The target is acyl carrier protein: MTQGPEQTITDTIRELITRRGDTPPEITHESKIGPDLDLDSLELAELSAALEDELGSDPYSQGIIPATVGELVAFYA

The starting design is a 74-residue minibinder: NKLSEEELLETFKKKKRELISELKRMEAERRGNGGDDEVDEKFQKLKRQIQIFMDEFFELLEELARARRARERD

Structure prediction before any mutation:
Amino acid sequence: MTQGPEQTITDTIRELITRRGDTPPEITHESKIGPDLDLDSLELAELSAALEDELGSDPYSQGIIPATVGELVAFYA
Amino acid sequence: NKLSEEELLETFKKKKRELISELKRMEAERRGNGGDDEVDEKFQKLKRQIQIFMDEFFELLEELARARRARERD
């Protein structure tokens, strides 16, 4: 099965959490990007840039703020 | 207002690219020069700049959404 945008998104989020010194939690489509993953505004900017680089676009640059990982994945569907 | 929204989003994309590119460059400089206080101070200042930028952008998006809802009710 070809890996799609979901894998890229979750790998990137895990990397950001690991970089700040935390252990990444399990990430599901119900995971809330702010409250459950504790991504701050700097980390969201890094996520936005990484997704633009890897996937060609990102929701933040189009004025969309996804509430959950599932919504973020759906942007690329 | 669509023209204004498009200008805001384009400005965000440009500034995001500039700031994140600079952050990546400074991260590499810190790694290569480990322990340099001047490099570290610049890095922390840039991180604060990016945080302020994102907070302001999210507030603008919220204002735009409120303005759209207000026009639709009226």
């Amino acid at each position: 099965m070809t890996q799609g945008p979901e894998q890229t998104i979750t790998d990137t989020i895990r990397e950001l959490i690991t970089r700040r010194g935390d252990t990444p939690p399990e990430i599901t489509h119900e995971s809330k990007i702010g409250p459950d993953l504790d991504l701050d505004s700097l980390e969201l900017a890094e996520l936005s840039a990484a997704l633009e680089d890897e996937l060609g676009s990102d929701p933040y640059s189009q004025g969309i703020i996804p509430a959950t990982v599932g919504e973020l994945v759906a942007f690329y569907a | 207002n669509k023209l204004s929204e498009e200008e805001l989003l384009e400005t965000f994309k440009k500034k995001k690219r500039e700031l994140i590119s600079e952050l990546k460059r400074m991260e590499a400089e810190r790694r290569g020069n480990g322990g340099d206080d001047e490099v570290d101070e610049k890095f922390q200042k840039l991180k604060r700049q990016i945080q302020i930028f994102m907070d302001e952008f999210f507030e603008l998006l919220e204002e735009l959404a409120r303005a759209r809802r207000a026009r639709e009710r009226d």

The site runs from Ser41 to Ile65 of the target. The binder's first helix lies across the target's Ala45 and Ala49, with its own Lys16 forming salt bridges to target Glu52 and Asp58. The second helix covers a hydrophobic surface of target Leu42, Leu44, Tyr60 and Ile65. All structures and binding effects here are computed, not measured. Each mutant is built from, and compared with, the best design so far, called the template.

The first mutant combines L9V, F12Y and F58E. Binder Leu9 touches target Gln62, Phe12 meets target Tyr60 and Ser61, and Phe58 covers target Leu44, Tyr60 and Ile65. The predicted hold on the target is far looser. No reliable pose emerges; a charge on the hydrophobic patch is a plausible cause, though it is not isolated.

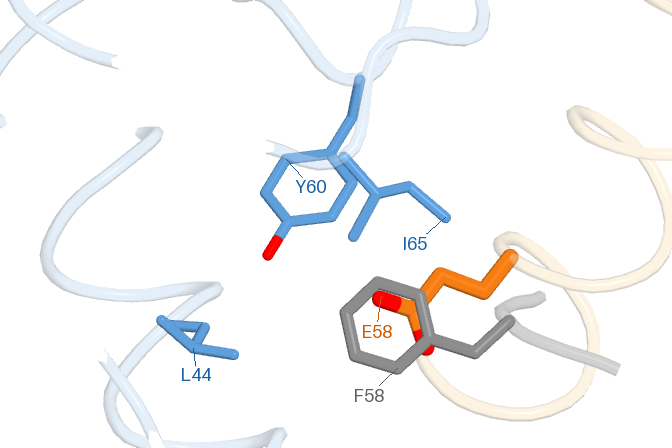
F58E beside target Leu44, Tyr60 and Ile65, with the old side chain gray, the new one orange and target residues blue. In every panel, a dashed line is a polar contact in that particular model; a bond that most other predictions lack is treated as absent in the text.

Next come F58I, L61I and R68Q. Alongside Phe58, binder Leu61 rests on target Gly63 and Ile65, while Arg68 has no lasting contact. Scoring suggests much better binding, and this mutant becomes the template. Ile58 keeps only target Ile65, Ile61 retains both partners, and binder Met54 gains target Tyr60. The compact isoleucines may let the helix seat more closely.

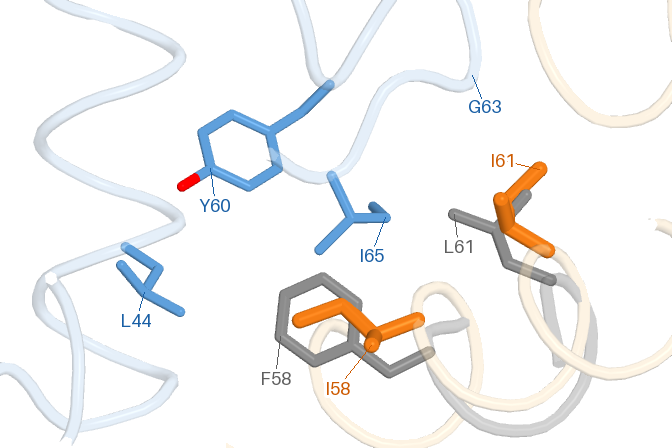
F58I and L61I with target Leu44, Tyr60, Gly63 and Ile65.

L9F, Q51V and F57L alter residues touching, respectively, target Gln62 and Gly63, Ser41 and Leu42, and Tyr60. Binding is expected to decrease sharply. Phe9 now meets target Ser61 and Gly63, the other two keep their neighbours, and binder Phe12 loses its contacts. Packing around target Tyr60 may be disturbed, but no single substitution can be blamed.

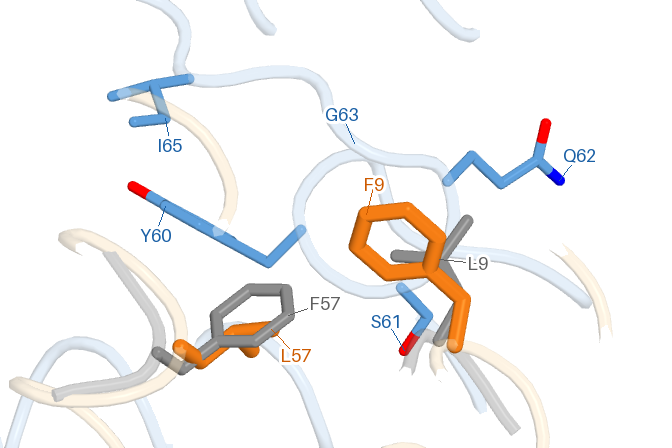
L9F and F57L with target Tyr60, Ser61, Gln62, Gly63 and Ile65.

Among the residues replaced by K13R, K24H and D74Q, only Lys13 steadily touches the target, at Ser61. Carrying all three, the binder is predicted to be stronger, and it becomes the template. Arg13 forms a salt bridge with target Glu52, while His24 and Gln74 remain free. Arginine's longer reach toward that acid is the likeliest explanation.

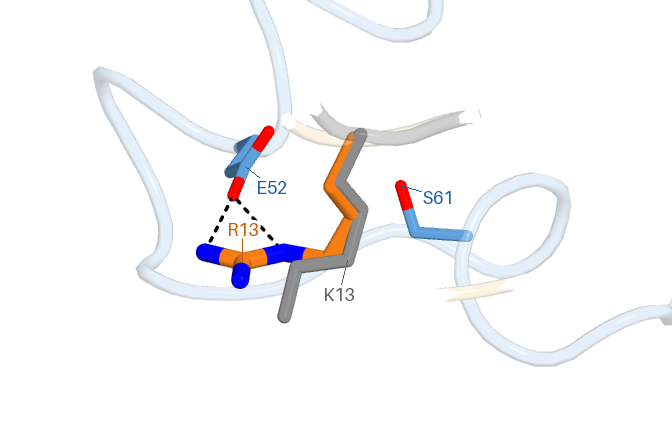
K13R with target Glu52 and Ser61.

F12A, R17K and I58M follow. Binder Phe12 lies against target Tyr60 and Ser61, Arg17 grazes target Glu52, and Ile58 meets target Ile65. The modelled hold is neither tighter nor looser, so the template stays. Ala12 loses contact, Lys17 pairs with target Glu52, and Met58 spans target Leu44, Tyr60 and Ile65. Either gains offset the loss or the ring at position 12 matters little.

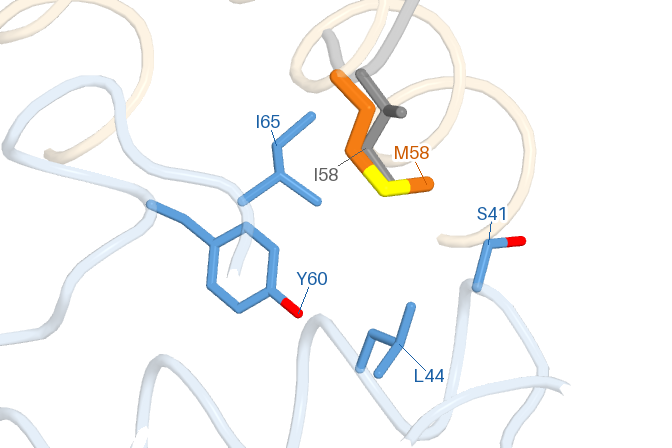
I58M with target Ser41, Leu44, Tyr60 and Ile65.

Another mutant carries L23K, K47R and M54I. Binder Leu23 contacts target Glu46, Lys47 contacts target Leu42, and Met54 sits among target Ser41, Leu44, Ala45 and Tyr60. The calculation suggests far poorer binding. The complex cannot be placed with confidence; isoleucine, branched near the backbone, may fit badly where methionine lay, though the other substitutions could contribute.

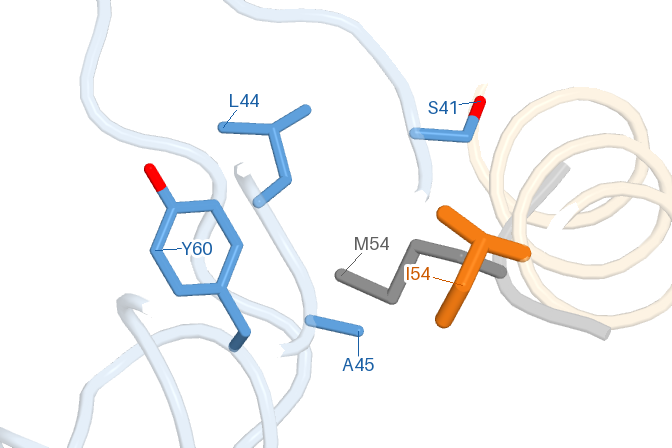
M54I with target Ser41, Leu44, Ala45 and Tyr60.

R13L, E27D and E62F replace the arginine paired with target Glu52, an acid near target Glu46, and a residue without steady contact. Binding is expected to fall far below the template's. There is no dependable pose to inspect, but leucine cannot form the salt bridge, which may explain part of the loss.

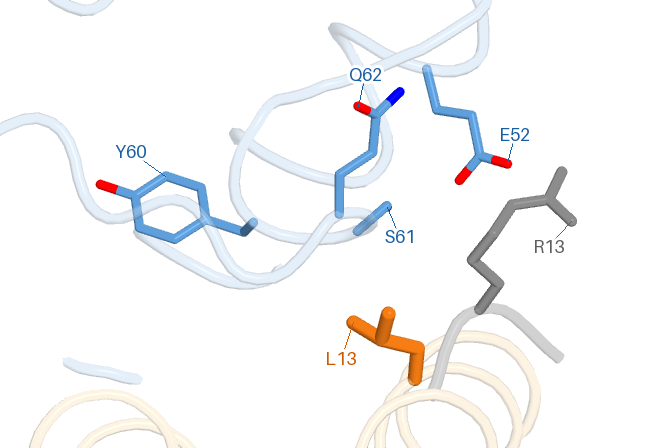
R13L with target Glu52, Tyr60, Ser61 and Gln62.

Q51E and D55S change two polar contacts: binder Gln51 hydrogen-bonds to target Asp40 and Ser41 and touches Leu42, while binder Asp55 bonds to the same serine. This mutant is predicted to bind no differently and is not kept. Both new side chains merely brush the target, implying that those bonds add little net stability.

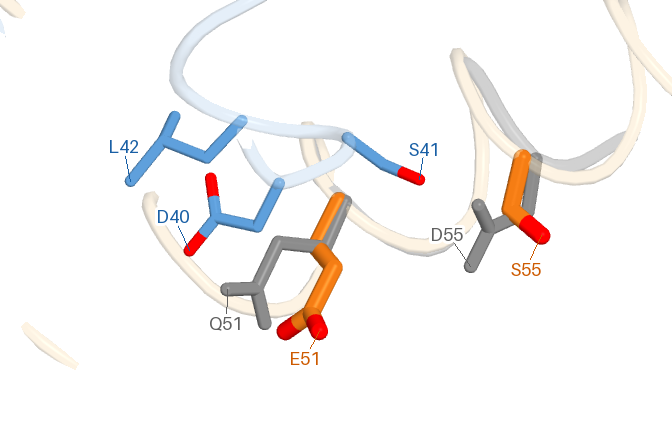
Q51E and D55S with target Asp40, Ser41 and Leu42.

I50V and Q51S shorten two binder residues resting on target Leu42. The computed hold is tighter, and both substitutions enter the template. Val50 keeps Leu42, whereas Ser51 scarcely reaches the target. Elsewhere, binder Arg17, Ile61 and Glu62 gain target Glu52, Tyr60 and Ile65, respectively, as binder Phe12 disengages and Leu9 leaves target Gln62. The smaller side chains may allow the binder to settle differently.

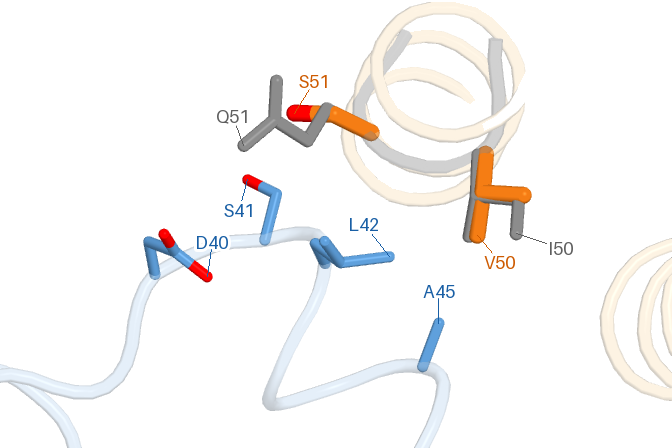
Q51S and I50V with target Asp40, Ser41, Leu42 and Ala45.

In E18A, S51R and L64I, only the replaced serine approaches the target, skimming Ser41 and Leu42. Scoring suggests unchanged binding, leaving the template in place. Arg51 packs against both and forms a salt bridge with target Asp40. The cost of ordering and desolvating arginine may cancel that benefit.

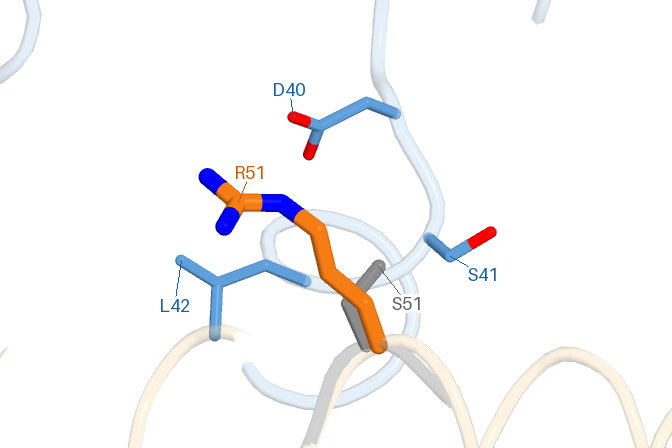
S51R with target Asp40, Ser41 and Leu42.

Q44R and M54F replace a glutamine without steady contact and the methionine lying between target Ser41, Leu44, Ala45 and Tyr60. Binding is expected to decrease greatly. No trustworthy pose is obtained, so contacts cannot show whether the ring, the added charge or their combination is responsible.

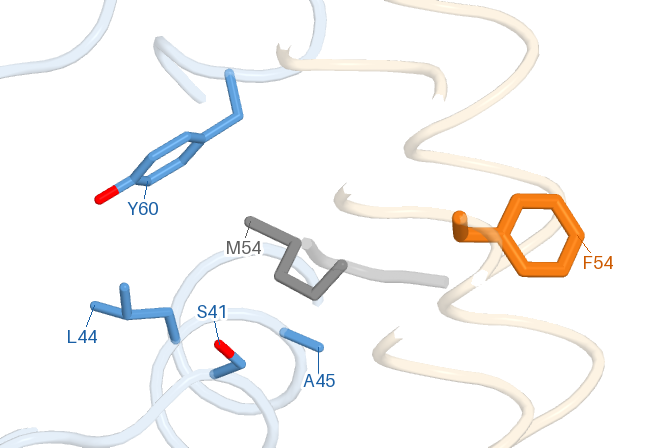
M54F, laid onto the earlier design's pose, with target Ser41, Leu44, Ala45 and Tyr60.

M54F recurs with I20V and F57E. Binder Ile20 covers target Ala45, Glu46 and Ala49, and Phe57 leans on target Tyr60. The resulting binder is predicted to be weaker. Phe54 keeps methionine's partners, but Val20 loses target Glu46 and Glu57 only grazes target Tyr60 and Ser61. Binder Lys16 also loses its bonds to target Glu52 and Ser61, so poorer packing and charge pairing may both contribute.

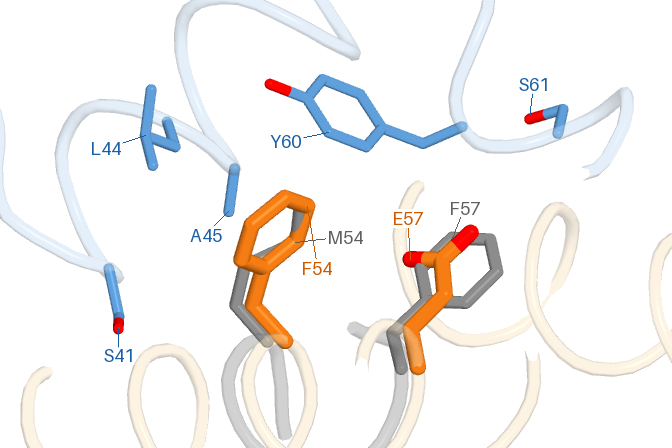
M54F and F57E with target Ser41, Leu44, Ala45, Tyr60 and Ser61.

I20V is then joined by V50S and E62K, where binder Val50 touches target Leu42 and Glu62 touches target Ile65. The predicted hold is much looser. Val20 again misses target Glu46, Ser50 hardly meets the leucine, and Lys62 makes no lasting contact. Thinner packing at several points probably underlies the loss.

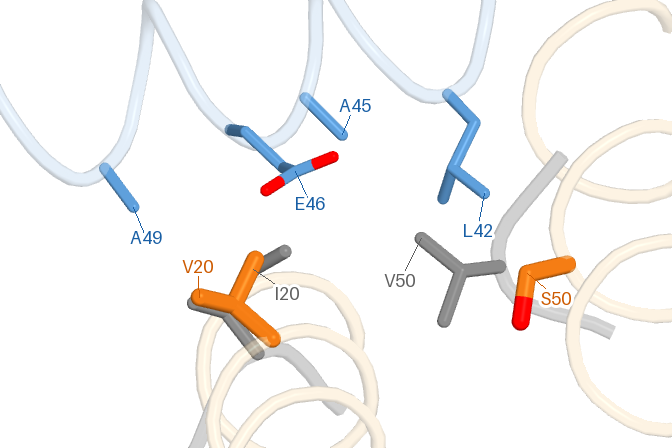
I20V and V50S with target Leu42, Ala45, Glu46 and Ala49.

M54F and E62I replace the central methionine and the glutamate on target Ile65. The calculation suggests unchanged binding, and the template is retained. Phe54 trades target Ser41 for Ser48, and Ile62 keeps Ile65. The ring can apparently be accommodated, although Ile62 might mask a cost, so bulk alone seems not to explain the earlier losses.

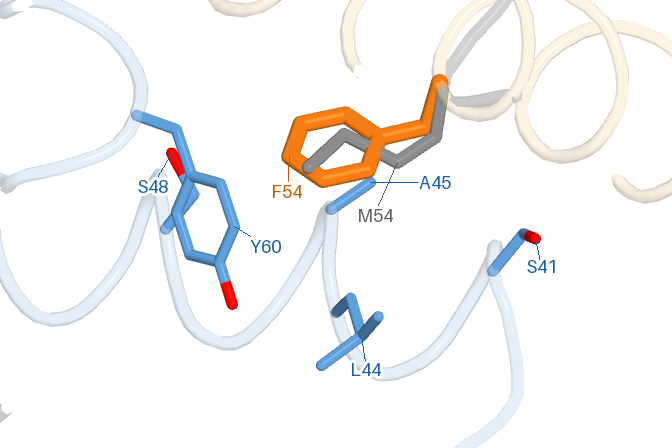
M54F with target Ser41, Leu44, Ala45, Ser48 and Tyr60.

E5D and F57E alter a residue outside the interface and the ring against target Tyr60. Binding is expected to decrease. Asp5 stays free, Glu57 makes only glancing contact, and binder Lys16 again loses its salt bridge to target Glu52, despite new hydrogen bonds elsewhere. Plausibly, the carboxylate both sacrifices hydrophobic packing and draws Lys16 away.

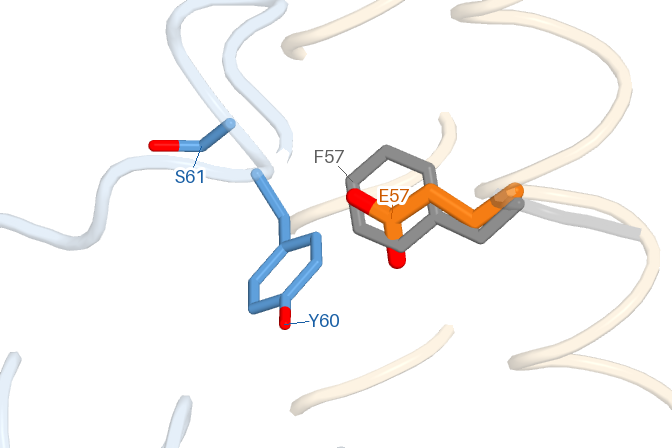
F57E with target Tyr60 and Ser61.

D37R, L46I and I52Q change second-helix residues that have no steady target contact. With them, the binder is predicted to be about as strong as the template, which stays. The new residues also remain clear of the target, presumably explaining the indifference.

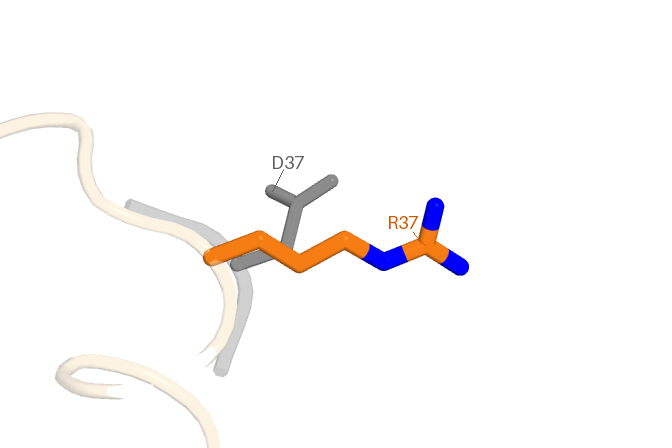
D37R, with no target residue close enough to be drawn.

The best design overall carries K13R, K24H, I50V, Q51S, F58I, L61I, R68Q and D74Q, and is predicted to bind far better than the start, with a confidently modelled interface: NKLSEEELLETFRKKKRELISELHRMEAERRGNGGDDEVDEKFQKLKRQVSIFMDEFIELIEELARAQRARERQ

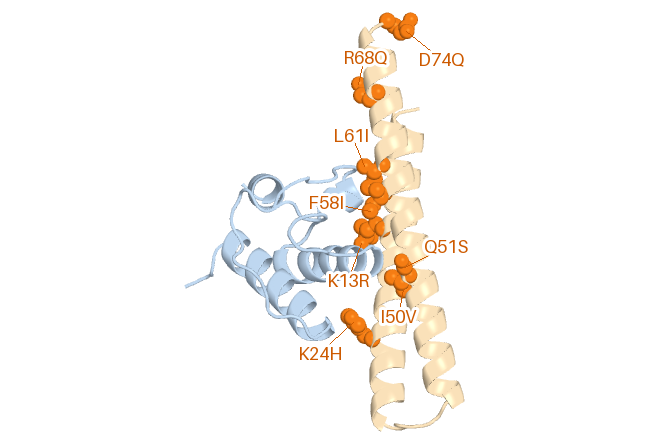
The final complex, with the target pale blue, the binder pale orange and side chains that differ from the start as orange spheres.

The predictions favor a binder that meets this target's acids with positive charge and its hydrophobic surface with closely fitted nonpolar groups. On the first helix, that means Arg13, Lys16 and a basic residue at 17 around target Glu52, with Ile20 over target Ala45 and Ala49. On the second, it means valine at 50 against target Leu42, with serine beside it at 51, where arginine is also tolerated; methionine at 54, where phenylalanine depends on context; and Phe57, Ile58 and Ile61 over target Tyr60 and its neighbours.

They disfavor glutamate at binder position 57 and, less certainly because the substitutions come in groups, glutamate at 58, leucine at 13, valine at 20, serine at 50 and isoleucine at 54. Extra polar bonds to target Asp40 and Ser41 bring no evident predicted gain, and neither does the mutant altered only outside the interface.